Researcher: The site on this bacterial thioredoxin domain-containing protein is mostly loop, with greasy side chains lying among charged ones and exposed backbone. How does a minibinder cover the nonpolar parts while satisfying the polar groups beside them?

The target sequence is: MTLLHPPLIGACTLALASLLAPMAQAADMGQTAPSFELPGHKGPIQLSAYKGKTVYLDFWASWCGPCKQSFPWMNDMQKRYSSSGLRVIGVNLDQKTDDAKAFLADTPAHFDVAYDPEGKTPKSYGIKGMPTSLLIGPDGKVLMVHQGFKEENRPELEKQIKQALHLKD

The 76-residue starting binder is: DERLRKALKEIDAIVDRYRAKLDALFAKDFPDEEEKERKLDALREKGAAEIDAVERKYGVEDDPKVFPRKLKLFPR

Here is the predicted structure of the unmutated complex.
């Protein structure tokens, strides 16, 4: 009785995007990072435009105290590794973009900033706390997910960046 | 439209109340960092439960503007 047999498994996978278009396309390691196109401080930012680069994607907001601590470090990572193919993108989740701009005036970002005031990205990325950061490889696959930010995290996070860039030191 | 606007107003009020409690707790000195985190999580869970009740009241559980507001209870 293999009548519709395989279809059962297949249907779940194919019910067109509906079935297995994975609900877990949330930012799990090894999966393709969810796409986005958002307004940015220098024009629209599309994740797909960074194919071929290693992306450090950071979700932040002005109301997030720990997010402020990561910005100098992210500026340093962008500065040190951009020539090796690293791009840092900060995705802002403030409902009022003016709050984000006030934050940036006090805490400069030397990396690309995208604004998501309508909340298009957090659910698909599985954001459960702030900040949340992802490392995304040149093929668009998630290499690392890290929640929170503490100074003690910096050495391991930088190691992950270097590994993703195929740098041995 | 009007239901979402009312829901977001109530959710924002809940967030403001719980943020005040969370900020006060963050300001306290705790010798035991794990105990501090447990107290923060208890407040977060209470705040989230109140927000969930508003979502159900207005039928806005899936609206993308609700989820980022809930994240305001979860800085880490």

Modeller: Mainly through its third helix and the tail that follows. All the structures and binding effects discussed here are computed, and none is measured.

Researcher: What happens with alanine in place of Pro64, in the binder's third helix?

Modeller: Predicted binding is essentially unchanged. Proline only grazes the target's Glu118 and Gly119, and alanine does the same, so the ring seems to contribute little at this stage. The starting sequence remains the working design.

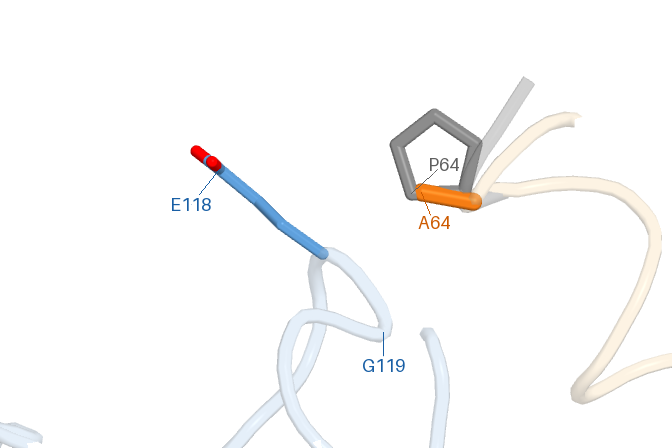
Alanine in place of Pro64 beside the target's Glu118 and Gly119, with the old side chain gray, the new one orange and target residues blue. Here and below, any dashes link polar atoms that lie close in one sampled model; some don't hold up in repeat predictions, and the text doesn't count them.

Researcher: And glutamine in place of Arg69, on the same helix?

Modeller: That is predicted to be harmless, but no improvement, and is not kept. Arginine rests against the target's Gln95, whereas glutamine hydrogen-bonds to it. Meanwhile the binder's Lys72 loses its own bond to Gln95, and Phe67 loses contact with the target's Ile127, so gains and losses may cancel.

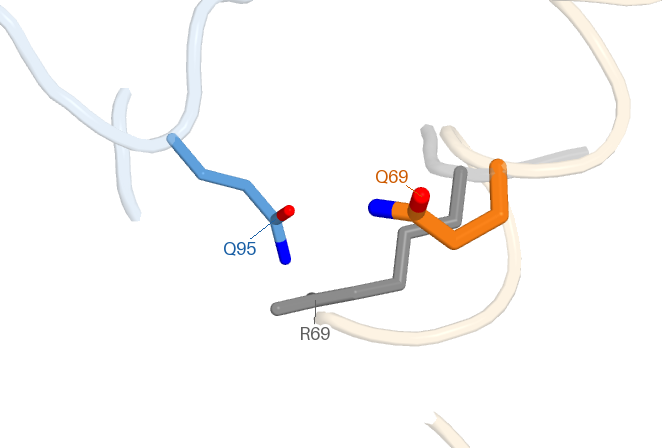
Glutamine in place of Arg69, with the target's Gln95.

Researcher: What about tyrosine in place of Leu71, also in the third helix?

Modeller: The mutant is a far poorer predicted binder. Leucine nestles among the target's Trp63, Ile127, Lys128 and Met130. With tyrosine, no reliable bound arrangement emerges, so I can only infer that a larger ring with a polar hydroxyl fits this mostly nonpolar spot badly. Leucine stays.

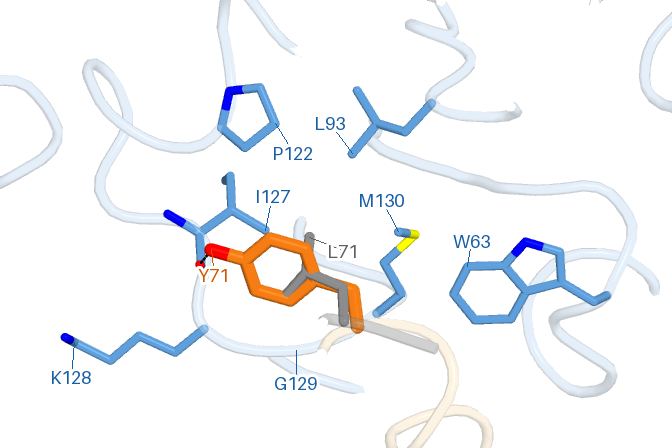
Tyrosine in place of Leu71, with target residues including Trp63, Ile127, Lys128 and Met130.

Researcher: In the first helix, what does alanine in place of Arg19 do?

Modeller: Predicted binding is much weaker, and arginine is retained. It only brushes the target's Trp63 here, yet the alanine mutant cannot be placed on the target with confidence. So light a contact does not explain so large an effect.

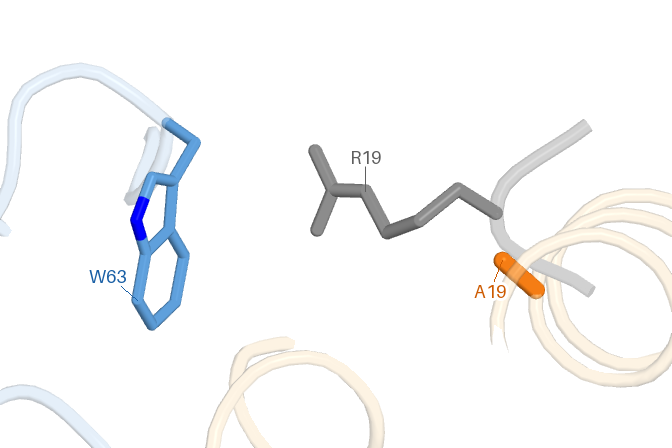
Alanine in place of Arg19, with the target's Trp63.

Researcher: Further along that helix, how does arginine in place of Phe26 fare?

Modeller: It is predicted to bind more tightly, and becomes the working design. Neither side chain makes a lasting target contact, and the binder's Arg76 even loses its contact with the target's Gln147. The contacts leave the gain unexplained, though trading an aromatic ring for a charged group might act through the binder's own fold.

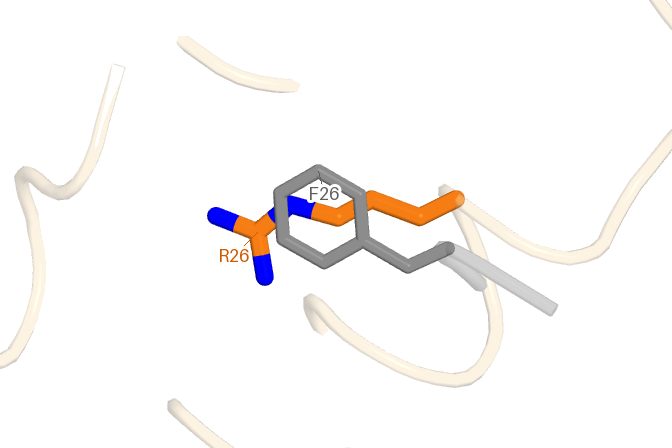
Arginine in place of Phe26, with no target residue close enough to draw.

Researcher: What comes of phenylalanine in place of Arg69?

Modeller: This substitution is predicted to be harmful and is dropped. The ring lies against the target's Gln95, as arginine does, and the binder's Lys65 gains contact with the target's Glu118. Since glutamine is tolerated here, a polar side chain probably suits the neighbouring amide better than a hydrophobic ring.

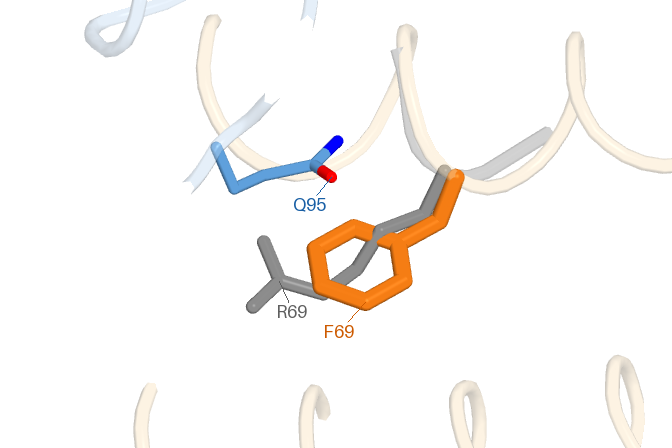
Phenylalanine in place of Arg69, with the target's Gln95.

Researcher: And valine in place of Leu25, in the first helix?

Modeller: The mutant is neither a better nor a poorer predicted binder. Neither residue consistently reaches the target, so the shorter side chain has no interface contact to lose. The working design keeps leucine.

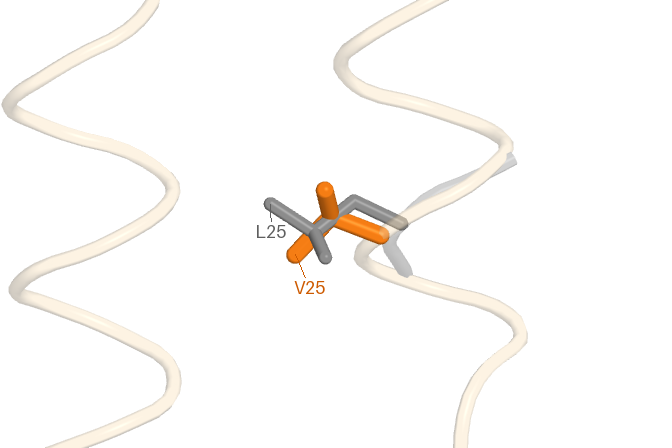
Valine in place of Leu25, with no target residue near enough to show.

Researcher: How about lysine in place of Arg19?

Modeller: Predicted binding is weaker, so arginine stays. In the working design, it now hydrogen-bonds to the backbone of the target's Trp63. Lysine keeps the charge but makes no stable contact, and a new contact between the binder's Pro64 and the target's Gly119 does not compensate. Positive charge alone appears insufficient.

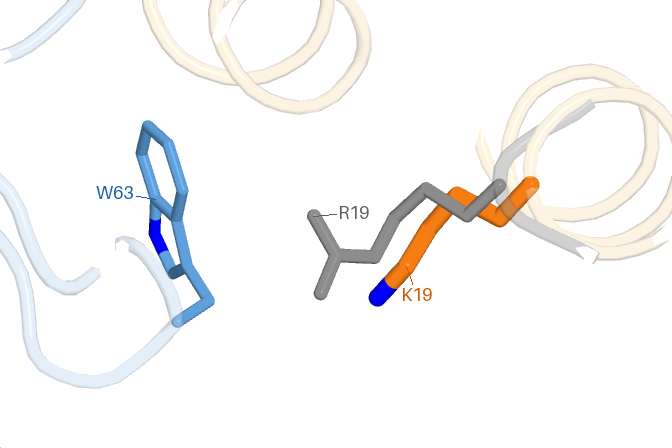
Lysine in place of Arg19, with the target's Trp63.

Researcher: What does glutamate in place of Lys70 do in the third helix?

Modeller: The charge reversal is predicted to be harmless, with no benefit, and is not carried forward. Although this position lies on the binding helix, neither side chain holds on to the target, which probably explains the indifference.

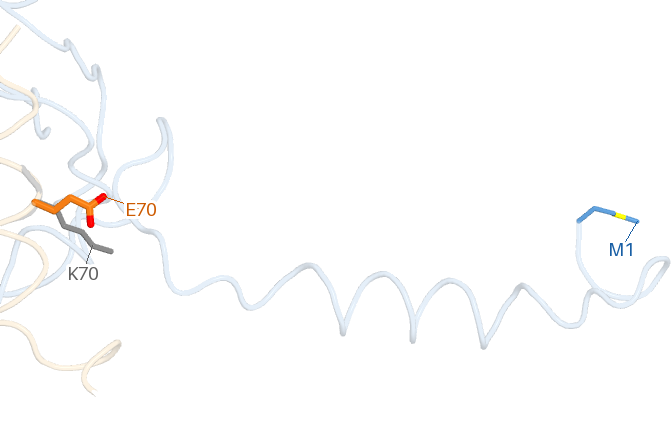
Glutamate in place of Lys70, with the target's Met1.

Researcher: And leucine in place of Pro68, on that helix too?

Modeller: This mutant is a better predicted binder and takes over as the working design. Proline merely skims the target's Trp63, Leu93, Gly119 and Pro122, while leucine settles against Leu93, Pro117 and Gly119. The binder's Pro64 also gains contact with the target's Gly119, Lys120 and Lys123, although Arg69 leaves the target's Gln95. Leucine plausibly fills a nonpolar patch that proline cannot reach, and it restores a backbone NH that may steady the helix.

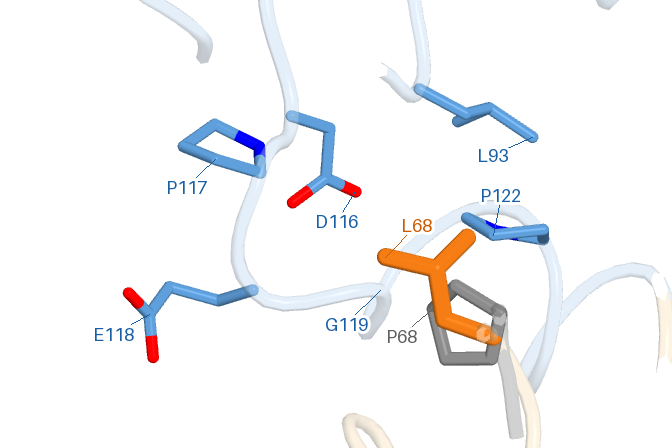
Leucine in place of Pro68, with target residues including Leu93, Pro117, Gly119 and Pro122.

Researcher: Next door, what about methionine in place of Phe67?

Modeller: Predicted binding holds about level, and phenylalanine remains. The ring covers the target's Pro122, Lys123 and Ile127, and methionine keeps all but Ile127. Elsewhere, the binder's Leu71 picks up the target's Trp63 and Pro122, and Arg69 returns to Gln95, while Pro64 and Lys65 lose some contact. A flexible hydrophobic side chain seems adequate, with its neighbours adjusting.

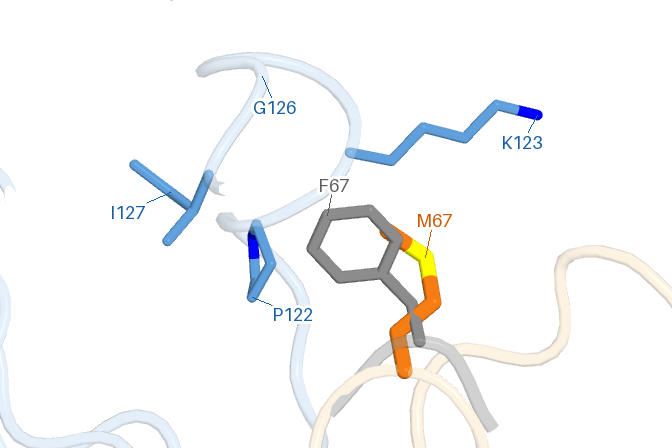
Methionine in place of Phe67, with the target's Pro122, Lys123, Gly126 and Ile127.

Researcher: What happens with arginine in place of Leu71?

Modeller: It is predicted to bind far more weakly and is set aside. Leucine sits against the target's Ile127, Lys128 and Met130, whereas the mutant yields no trustworthy complex. Burying a charge there would be costly. Together with tyrosine, this suggests that the position needs something compact and nonpolar.

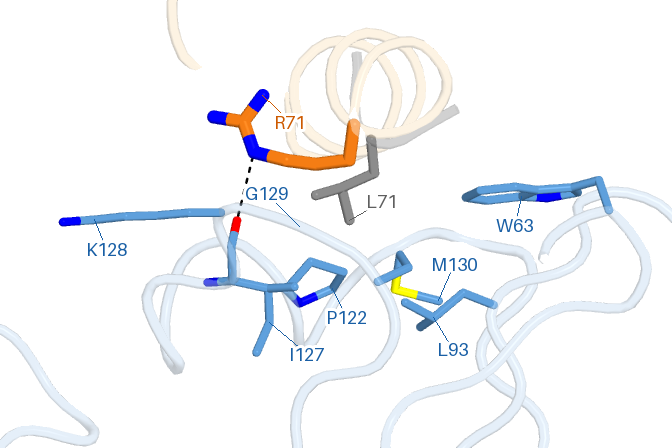
Arginine in place of Leu71, with target residues including Trp63, Ile127, Lys128 and Met130.

Researcher: And tyrosine in place of Arg19?

Modeller: The mutant is a poorer predicted binder, so the working design stands. Tyrosine preserves the hydrogen bond to the backbone of the target's Trp63. The binder's Lys65 even gains a backbone hydrogen bond with the target's Glu118, and Arg69 regains Gln95. These contacts do not account for the decline. With alanine and lysine also falling short, arginine's combination of reach, charge and hydrogen bonding may be what matters.

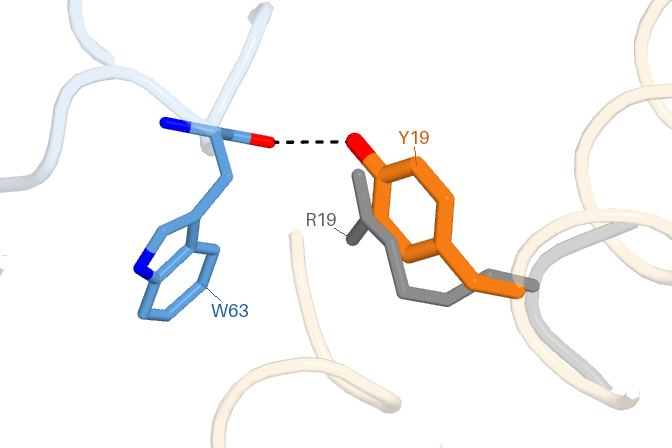
Tyrosine in place of Arg19, with the target's Trp63.

Researcher: What about glutamate in place of Ala13, in the first helix?

Modeller: Predicted binding is much the same, and alanine is kept. Neither residue has a persistent target contact, so the added charge probably has little to act on.

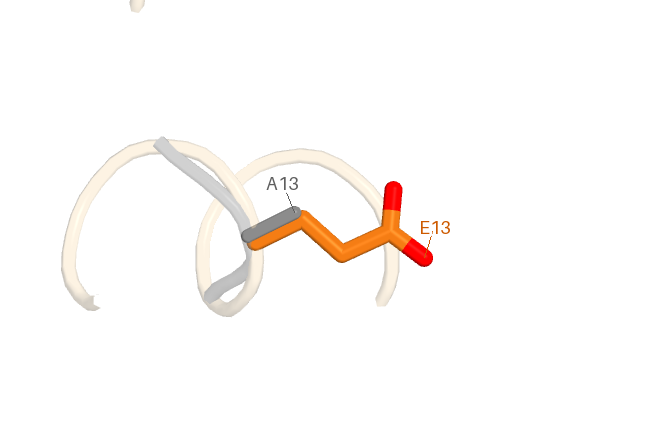
Glutamate in place of Ala13, with no target residue within drawing range.

Researcher: In the loop before the third helix, how does glutamate in place of Asp62 fare?

Modeller: It is predicted to be neither helpful nor harmful, and is not adopted. Aspartate only just reaches the target's Lys123, while the longer glutamate forms a salt bridge with it. Such a pair may earn little at the edge of an interface, where water competes for the charges.

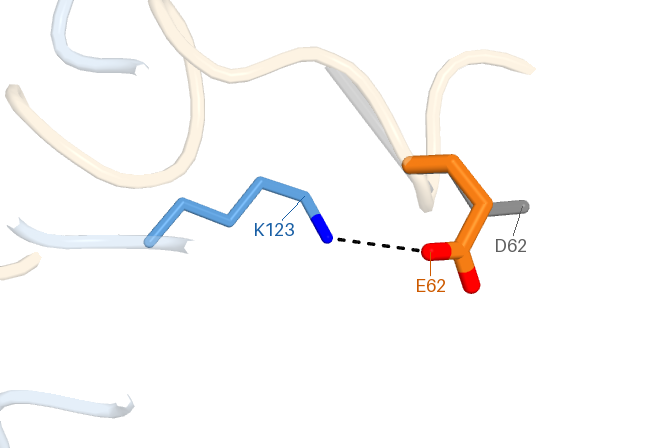
Glutamate in place of Asp62, with the target's Lys123.

Researcher: And lysine in place of Pro64?

Modeller: Predicted binding is weaker, and proline stays. It now lies against the target's Gly119, Lys120 and Lys123, of which lysine keeps only Gly119. The binder's Lys65 also loses the target's Glu118, although Asp62 gains a salt bridge to Lys123 and Leu71 reaches Pro122. A long, positive side chain probably sits poorly beside the target's lysines. Small, neutral alanine is tolerated, though that comparison comes before Leu68 is present.

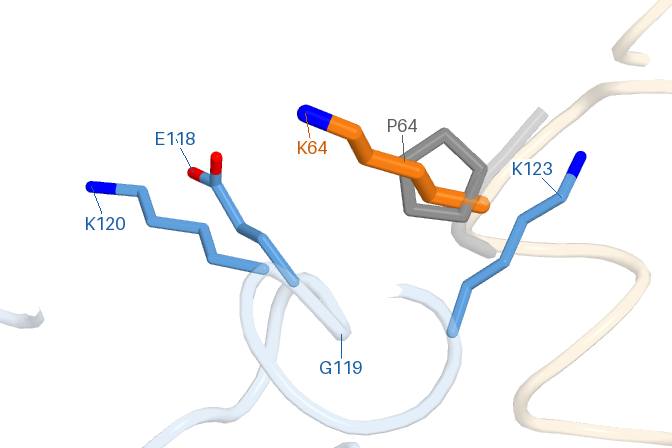
Lysine in place of Pro64, with the target's Glu118, Gly119, Lys120 and Lys123.

Researcher: Which design comes out best overall?

Modeller: The one with arginine in place of Phe26 and leucine in place of Pro68. It is a far better predicted binder than the start, and its interface is modelled with confidence.

Its sequence is: DERLRKALKEIDAIVDRYRAKLDALRAKDFPDEEEKERKLDALREKGAAEIDAVERKYGVEDDPKVFLRKLKLFPR

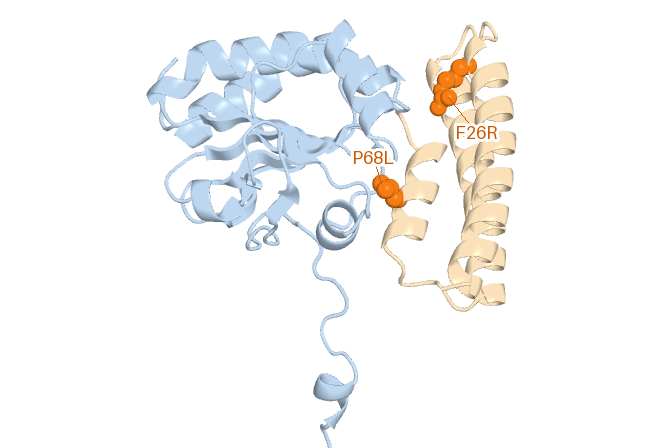
The whole final complex, with the target pale blue, the binder pale orange and the side chains that differ from the start as orange spheres.

Researcher: So what does this target want from a binder?

Modeller: The predictions favor a hydrophobic face on the third helix. That means leucine at 68 against the target's Leu93, Pro117 and Gly119, leucine at 71 against Ile127, Lys128 and Met130, and phenylalanine or methionine at 67 over Pro122 and Lys123. They also favor arginine at 19, bonded to the backbone of the target's Trp63, and arginine over phenylalanine at 26, for reasons the contacts do not reveal.

Around this core, the binder's Lys65 pairs with the target's Glu118, and Lys72 lies along Trp63 while hydrogen-bonding to Gln95. In the tail, Phe74 and Arg76 bond backbone to backbone with the target's Met130, and Pro75 meets its Trp63, Cys64 and Pro66. None of these binder residues is varied, so their individual worth is unknown.

The predictions argue against bulky polar or charged side chains at 71, a hydrophobic ring at 69, lysine at 64, and replacing Arg19. An added hydrogen bond or salt bridge at the rim does not guarantee stronger predicted binding.